Designing a minibinder against a Streptomyces YwqK family antitoxin

A tryptophan on a beta strand is the landmark of today's site, which belongs to a YwqK family antitoxin from Streptomyces. Nothing here was measured: every structure and every effect on binding is a prediction.

The target sequence: MKTRIEEDDCDFGDDMLVYHNGEPLTGEVVTRDAEGRMISLVHYVGGITSGPQTHWYADGSKKTEGTVMRGEAVGEWRSWHANGQLSEYTLFSQHGEYMRRQRWDKDGNLTVDKSYTA

The starting binder, 65 residues long: QSEEEEIIERIRKMAERFKKRKSGSSSRPRVFIFNIKGEVYPFRLNPSSSDVEEAIARVLERLRQ

Computed backbone of the complex, before any changes:
């Protein structure tokens, strides 16, 4: 059973938690653009983002993809230019720490490559 | 309309809340993810003013285009 909730039906508390119908939200939250197209799907547990996130351009192509654990970015995060070329790759540790960041321009040229290893 | 002001205020409140939290013993800052209106906002613990202004600039860019 999936619980998929529209972002417009959510409330953001001063405690930094996301609520739905007065309860900390557990489930998937959908965000749409003005034309009703899905541009974001974000997982929450107990009002905190946790699990996969996928974000799209209006034409349905992927814009950003990654995973969070209890609000922290973990693992591989990828973003793409609207033309489909990879624009950013970020590797996070299981504790939300930057491990590596790479960026490319729209022609596929590497413009940033930074490692954060000790 | 006040949508821009509301989103900017939410970003500033988030940054202020993370500014007050003490970092762990890790040598590298931890990155938290917030989602506002379909946008991804990575924040480090104790975000700098430039982190906050960058987040605001992204929101304004999206709303104006």
């Amino acid at each position: 059973m999936k619980t998929r909730i529209e972002e417009d039906d959510c409330d953001f508390g001063d405690d930094m938690l996301v609520y739905h119908n007065g309860e900390p939200l557990t489930g998937e939250v959908v965000t749409r653009d003005a034309e009703g197209r899905m541009i974001s799907l974000v997982h929450y547990v107990g009002g905190i983002t946790s699990g996969p996130q996928t974000h799209w351009y209006a034409d349905g192509s992927k814009k950003t993809e990654g995973t969070v654990m209890r609000g922290e970015a973990v693992g591989e995060w990828r973003s793409w230019h609207a033309n489909g070329q990879l624009s950013e790759y970020t590797l996070f540790s299981q504790h939300g720490e930057y491990m590596r960041r790479q960026r490319w321009d729209k022609d596929g040229n590497l413009t940033v490559d930074k490692s954060y290893t000790a | 309309q006040s949508e821009e002001e509301e989103i900017i205020e939410r970003i500033r409140k988030m940054a202020e809340r993370f500014k007050k939290r003490k970092s762990g013993s890790s040598s590298r800052p931890r990155v938290f993810i917030f989602n506002i209106k379909g946008e991804v906002y990575p924040f480090r613990l104790n975000p700098s003013s430039s982190d906050v202004e960058e987040a605001i600039a992204r929101v304004l860019e999206r709303l104006r285009q």

That tryptophan is the target's Trp77, and the binder's Ile33 and Val40 both rested against it. The binder's first strand paired with the target's backbone, while its first helix lay against the target's Phe12 and Met16. In each round, a script made substitutions in the best binder so far, which we'll call the parent sequence.

Round 1. Engagement of the target by the Arg28→Leu variant was predicted to stay about the same. In this binder loop, arginine had formed a salt bridge with the target's Glu97. Leucine gave up the charge but still leaned on Glu97 and reached the target's Ala118, perhaps a fair exchange. The parent stayed.

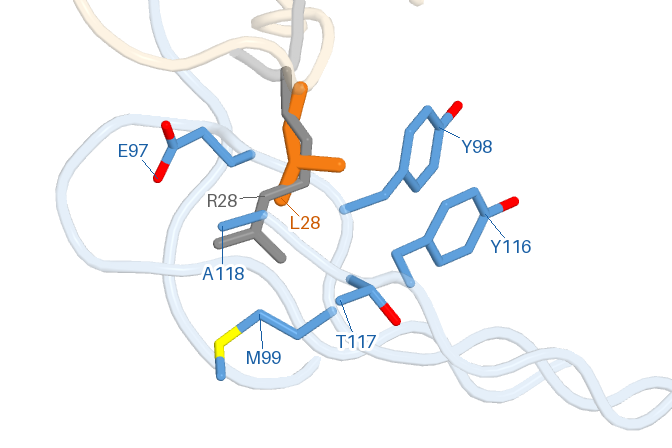
Arg28→Leu beside the target's Glu97 and Ala118, with the old side chain gray, the new one orange and target residues blue. Dashes in these pictures mark polar contacts in a single prediction; the description keeps to bonds found in a majority of the models.

Round 2. Here we examine Met14→Tyr + Val31→Met + Ile36→Lys. Predicted binding was diminished, and no reliable placement of the binder emerged. Met14 had touched the target's Met16, while Ile36 only grazed the interface. Val31 had hydrogen-bonded through its backbone to the target's Ala73 and Gly96, its side chain against Phe92 and Tyr98. Longer side chains may have fitted poorly, but we cannot single out a cause.

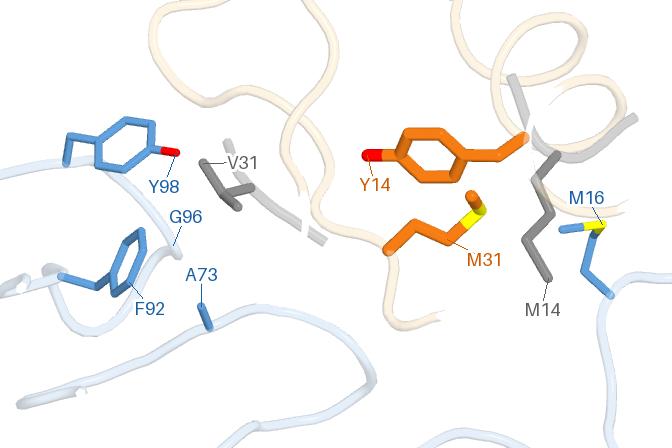
Val31→Met and Met14→Tyr with the target's Met16, Phe92 and Tyr98.

Round 3. According to the structural model, Met14→Ile + Ile33→Ala + Glu39→Asn decreased binding, leaving the pose uncertain. Ile33 had nestled among the target's Val68, Ala73 and Trp77, and alanine would cover little of that hydrophobic patch. Asparagine also removed the charge that paired Glu39 with the target's Lys63, and isoleucine reshaped the helix side chain facing its Met16. Any of these could have mattered.

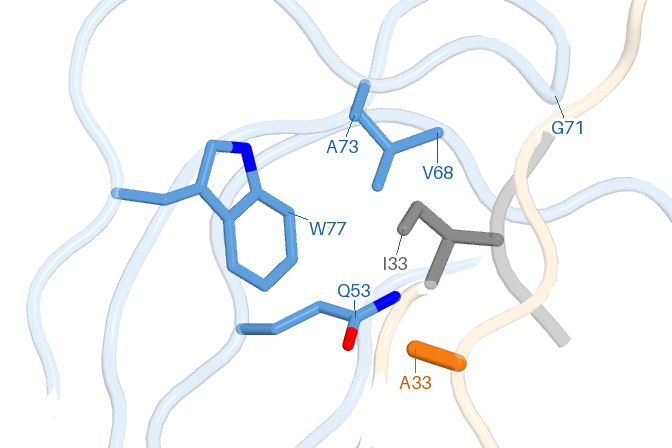
Ile33→Ala near the target's Val68, Ala73 and Trp77.

Round 4. The predicted effect of Arg17→Asn + Ile33→Phe + Val40→Gln was weaker binding, with no dependable pose. Arg17 had hydrogen-bonded to the backbone of the target's Asp14, and Val40 had lain against its His55 and Trp77. A bulky ring at 33 and a polar amide at 40 may both have been awkward neighbours for the tryptophan.

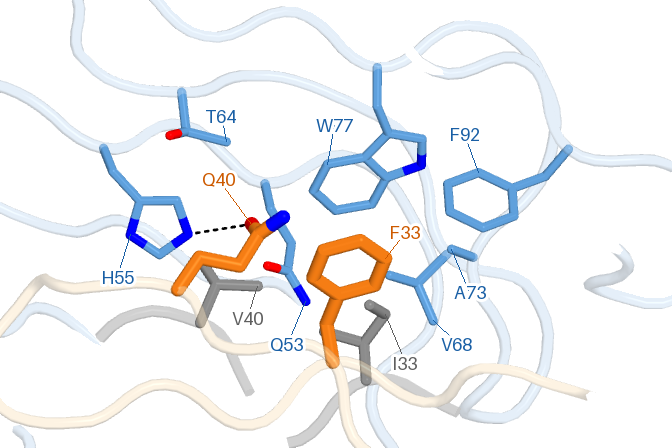
Ile33→Phe and Val40→Gln around the target's His55, Val68 and Trp77.

Round 5. By the model's reckoning, Arg17→Leu + Pro29→Val + Val31→Ile bound about as well as the parent sequence, but in a different pose. Notice that the strand slid by two residues. Val29 took over Val31's contacts, and Ile31 moved into Ile33's place against the target's Val68, Ala73 and Trp77. Leu17 kept only the contact with the target's Met16. The same two patches again received a valine and an isoleucine, which may explain the tie. The parent was retained.

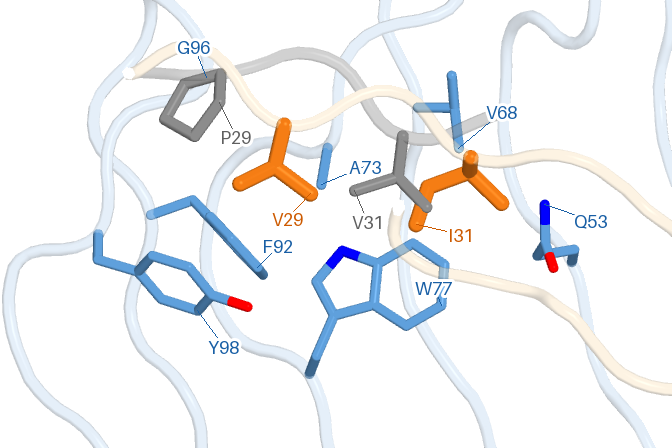
Val31→Ile and Pro29→Val with the target's Val68, Trp77, Phe92 and Tyr98.

Round 6. The outcome of Ala15→Val + Lys37→Arg was a predicted gain in binding. Helix position 15 had no lasting target contact either way. Lys37's backbone had hydrogen-bonded to the target's Glu7, whereas Arg37 merely brushed Glu7, Thr31 and Ile39. Elsewhere, the binder's Arg21 gained a hydrogen bond to the backbone of the target's Arg70, and its Phe32 lost touch with the target's Gly71. These shifts do not clearly explain the gain. Both substitutions entered the parent sequence.

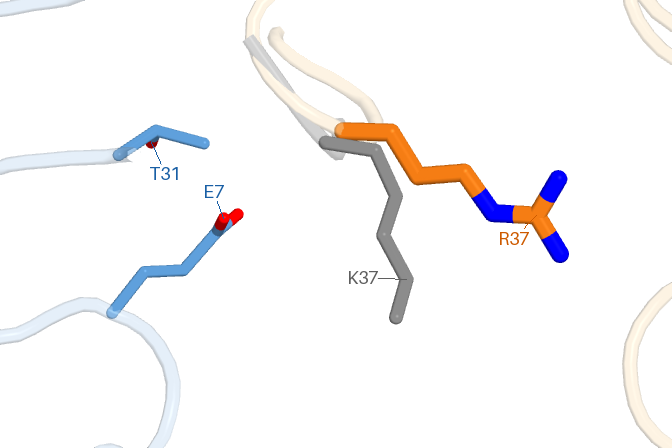
Lys37→Arg near the target's Glu7 and Thr31.

Round 7. Engagement of the target by the Arg10→Val + Gly38→Gln variant waned sharply in the prediction, which offered no trustworthy pose. Arg10 had reached from the helix to the target's Phe12, a long way for valine. Gly38, in the loop between the strands, had hydrogen-bonded through its backbone to the target's His55. Glycine allows backbone angles that other residues resist, so glutamine may have strained this turn.

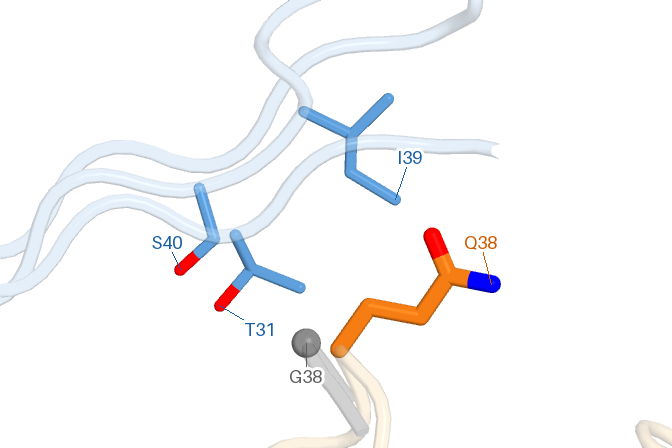
Gly38→Gln beside the target's Thr31, Ile39 and Ser40.

Round 8. Next consider Phe18→Trp + Gly38→Pro + Arg44→Lys. Modelled binding was greatly diminished, and the binder's position was unresolved. Phe18 and Arg44 had only skimmed the target. Proline restricts the backbone and lacks an amide hydrogen, so disruption of the turn by the target's His55 is a plausible, though unisolated, cause.

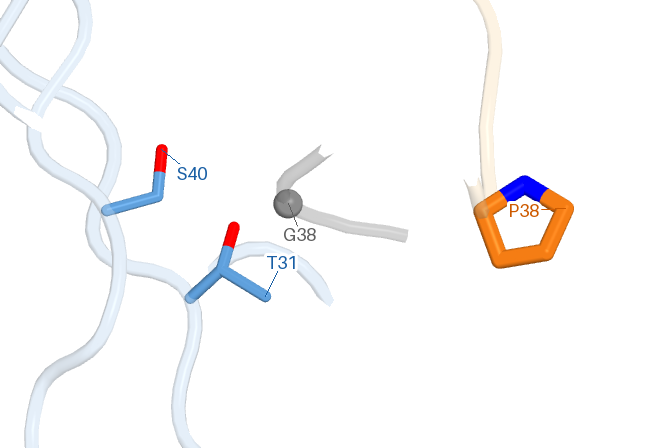
Gly38→Pro beside the target's Thr31 and Ser40.

Round 9. According to the structural model, Arg17→Thr left binding essentially unaffected. In this parent, the arginine had hydrogen-bonded to the backbone of the target's Asp15; threonine rested on its Met16 instead. That bond therefore seemed replaceable, and the parent stood.

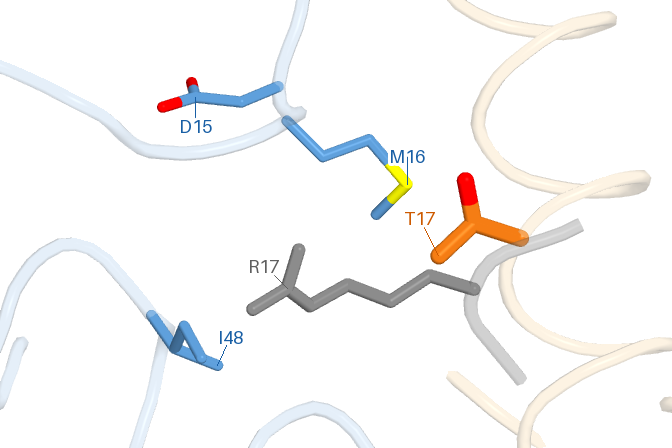
Arg17→Thr near the target's Asp15 and Met16.

Round 10. The expected effect of Phe18→Tyr + Arg28→Leu + Gly38→Tyr was much weaker binding, and the prediction gave no credible pose. Leu28 would forfeit the salt bridge to the target's Glu97, but the earlier parent had tolerated that. Suspicion fell instead on a large ring replacing the turn's glycine, although the added hydroxyl at 18, near the target's Arg70 and Gly71, could not be excluded.

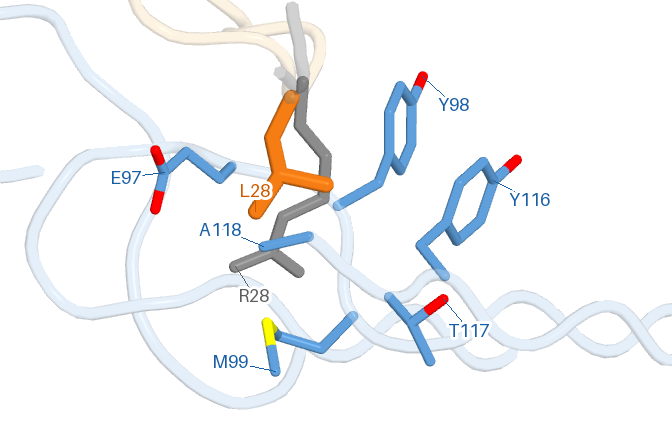
Arg28→Leu near the target's Glu97, Tyr98 and Ala118.

Round 11. By the model's reckoning, the Ile33→Val variant was a weaker binder than the parent sequence. Valine kept the backbone pairing with the target's Gly71 and still touched its Val68, Ala73 and Trp77. With one carbon fewer, it presumably filled the patch less snugly. Together with the alanine and phenylalanine variants, this suggested a close requirement for size and shape.

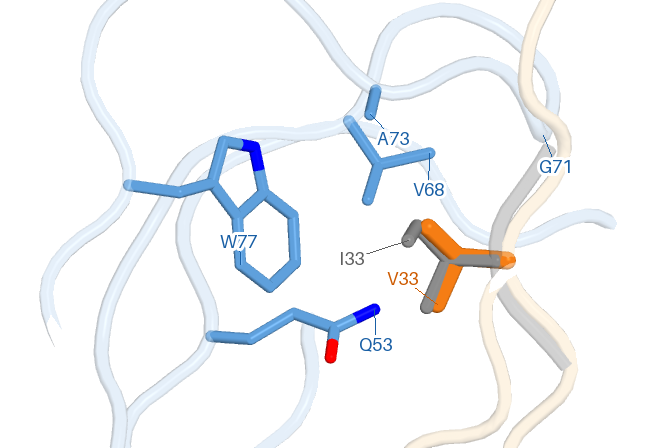
Ile33→Val with the target's Val68, Gly71, Ala73 and Trp77.

Round 12. The outcome of Arg10→Asp + Arg30→Asn + Val31→His was a large predicted loss of binding, and no convincing pose. Arg30 had formed a salt bridge with the target's Glu72 and a hydrogen bond to its His95 backbone. Asparagine removed that charge, histidine brought a polar ring toward the target's Phe92 and Tyr98, and aspartate offered little to its Phe12. The damage may well have been shared.

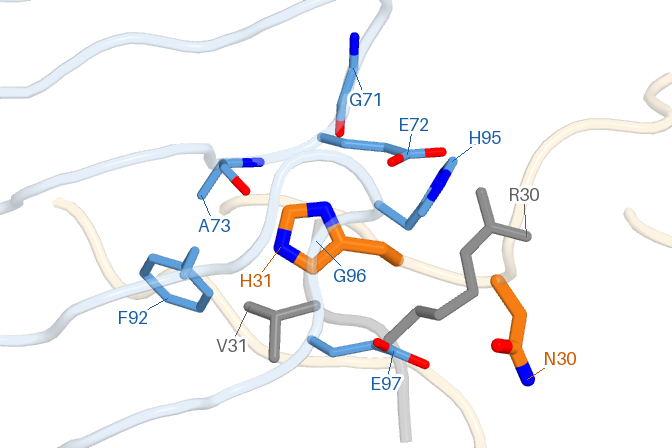
Val31→His and Arg30→Asn with the target's Glu72, Phe92 and His95.

Round 13. Engagement of the target by the Pro29→Ala + Val40→Phe variant was predicted to fall steeply, with no settled placement. Pro29 had made only glancing contact, while Val40 sat against the target's His55. Phenylalanine may have crowded that spot, or losing proline may have loosened the loop before the first strand.

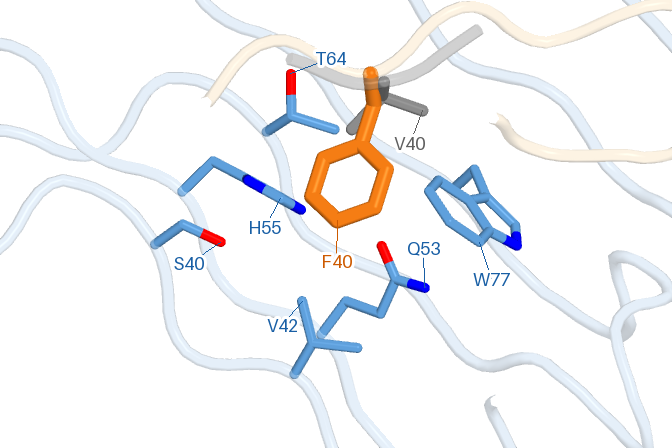
Val40→Phe near the target's Gln53, His55 and Trp77.

Round 14. Here we examine Ser49→Gly. Computed binding was enhanced. Neither residue held a steady contact with the target, so the interface offers no explanation; glycine may simply have suited this loop of the binder. It joined the parent sequence.

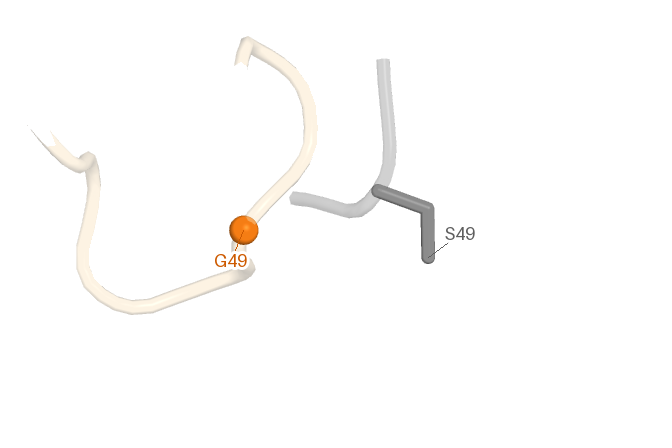
Ser49→Gly, with no target residue close enough to be drawn.

Round 15. According to the structural model, Arg30→Val + Arg37→Ser greatly decreased binding, and the pose became doubtful. Arg37 had only brushed the target, whereas Arg30 had supplied the salt bridge to its Glu72, which valine cannot make. As in round 12, losing that charge was a reasonable suspect, but it was never tested alone.

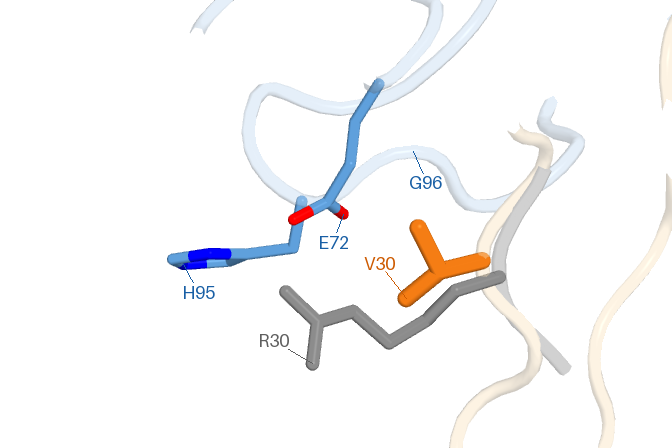
Arg30→Val beside the target's Glu72, His95 and Gly96.

Round 16. The predicted effect of Arg17→Gln was binding neither appreciably stronger nor weaker. Like threonine, glutamine traded the hydrogen bond to the target's Asp15 for contact with its Met16. The binder's Val31 also settled against the target's Ala73. Position 17 again looked tolerant, and the parent was unchanged.

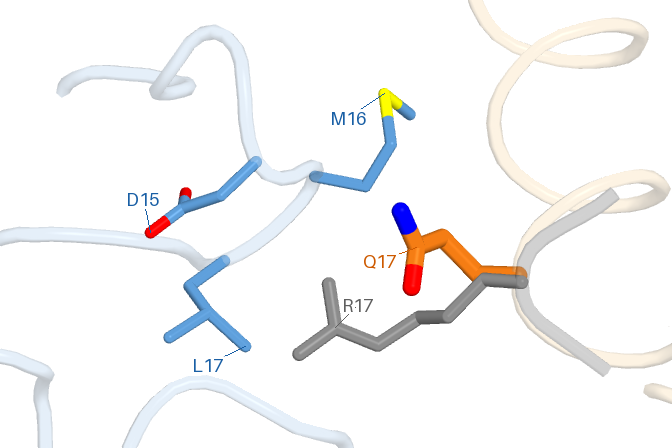
Arg17→Gln near the target's Asp15, Met16 and Leu17.

Round 17. By the model's reckoning, Arg17→Gln + Arg44→Ala + Ala55→Leu made a far stronger binder than the parent sequence. Gln17 again lay on the target's Met16, Ala44 gave up arginine's contact with its Tyr98, and Leu55, in the second helix, had no steady target contact. Elsewhere, the binder's Met14 and Arg21 gained packing against the target's Phe12 and Arg70 respectively, while Arg30 lost its hydrogen bond to the target's His95. Since Gln17 alone had been neutral, the gain probably involved one or both of the others, perhaps through the binder's own packing. All three were kept.

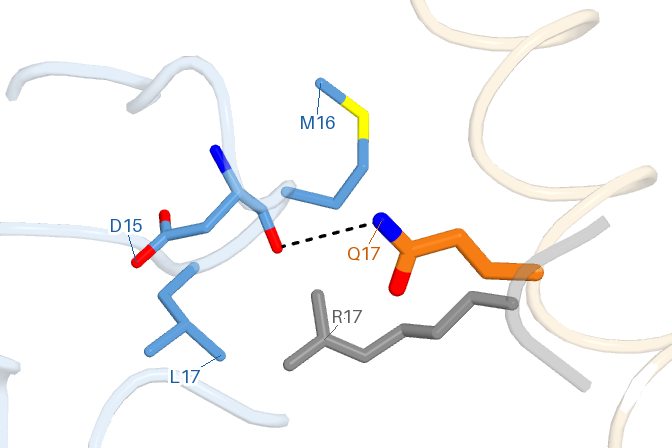
Arg17→Gln with the target's Asp15, Met16 and Leu17.

That variant was the best overall, with a confidently modelled interface and far stronger predicted binding than the start. It carried Ala15→Val + Arg17→Gln + Lys37→Arg + Arg44→Ala + Ser49→Gly + Ala55→Leu.

The final sequence: QSEEEEIIERIRKMVEQFKKRKSGSSSRPRVFIFNIRGEVYPFALNPSGSDVEELIARVLERLRQ

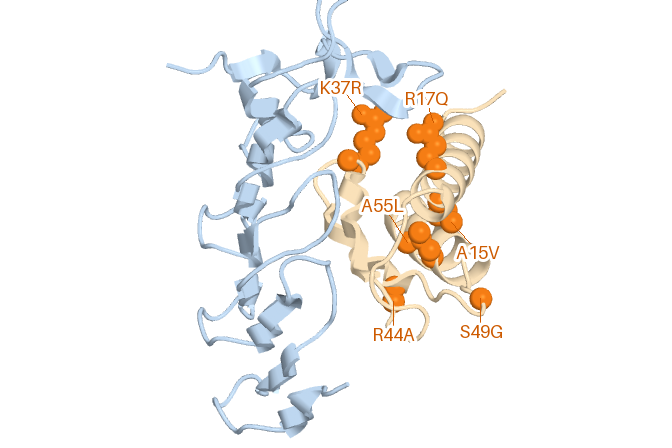
The final complex, with the target pale blue, the binder pale orange and side chains that differ from the start as orange spheres.

So what does this target want? The predictions favor a binder strand paired with its backbone at Gly71, Ala73 and Gly96, presenting branched hydrophobic side chains: valine at 31 for the target's Phe92 and Tyr98, and isoleucine at 33 for its Val68, Ala73 and Trp77. Shrinking that isoleucine even to valine was the clearest thing to avoid.

Around this core, the predictions favor keeping Arg30 opposite the target's Glu72, Glu39 opposite its Lys63, Gly38 and a compact Val40 by its His55, and the long Arg10 and Met14 over its Phe12 and Met16. Variants that removed those charges, replaced the glycine, or put bulky or polar groups at 31 or 40 in this pose fared poorly, though always alongside other substitutions. Positions 17 and 28 were more forgiving. The predicted gains came with the core residues preserved, and each included a substitution at a position with no steady target contact.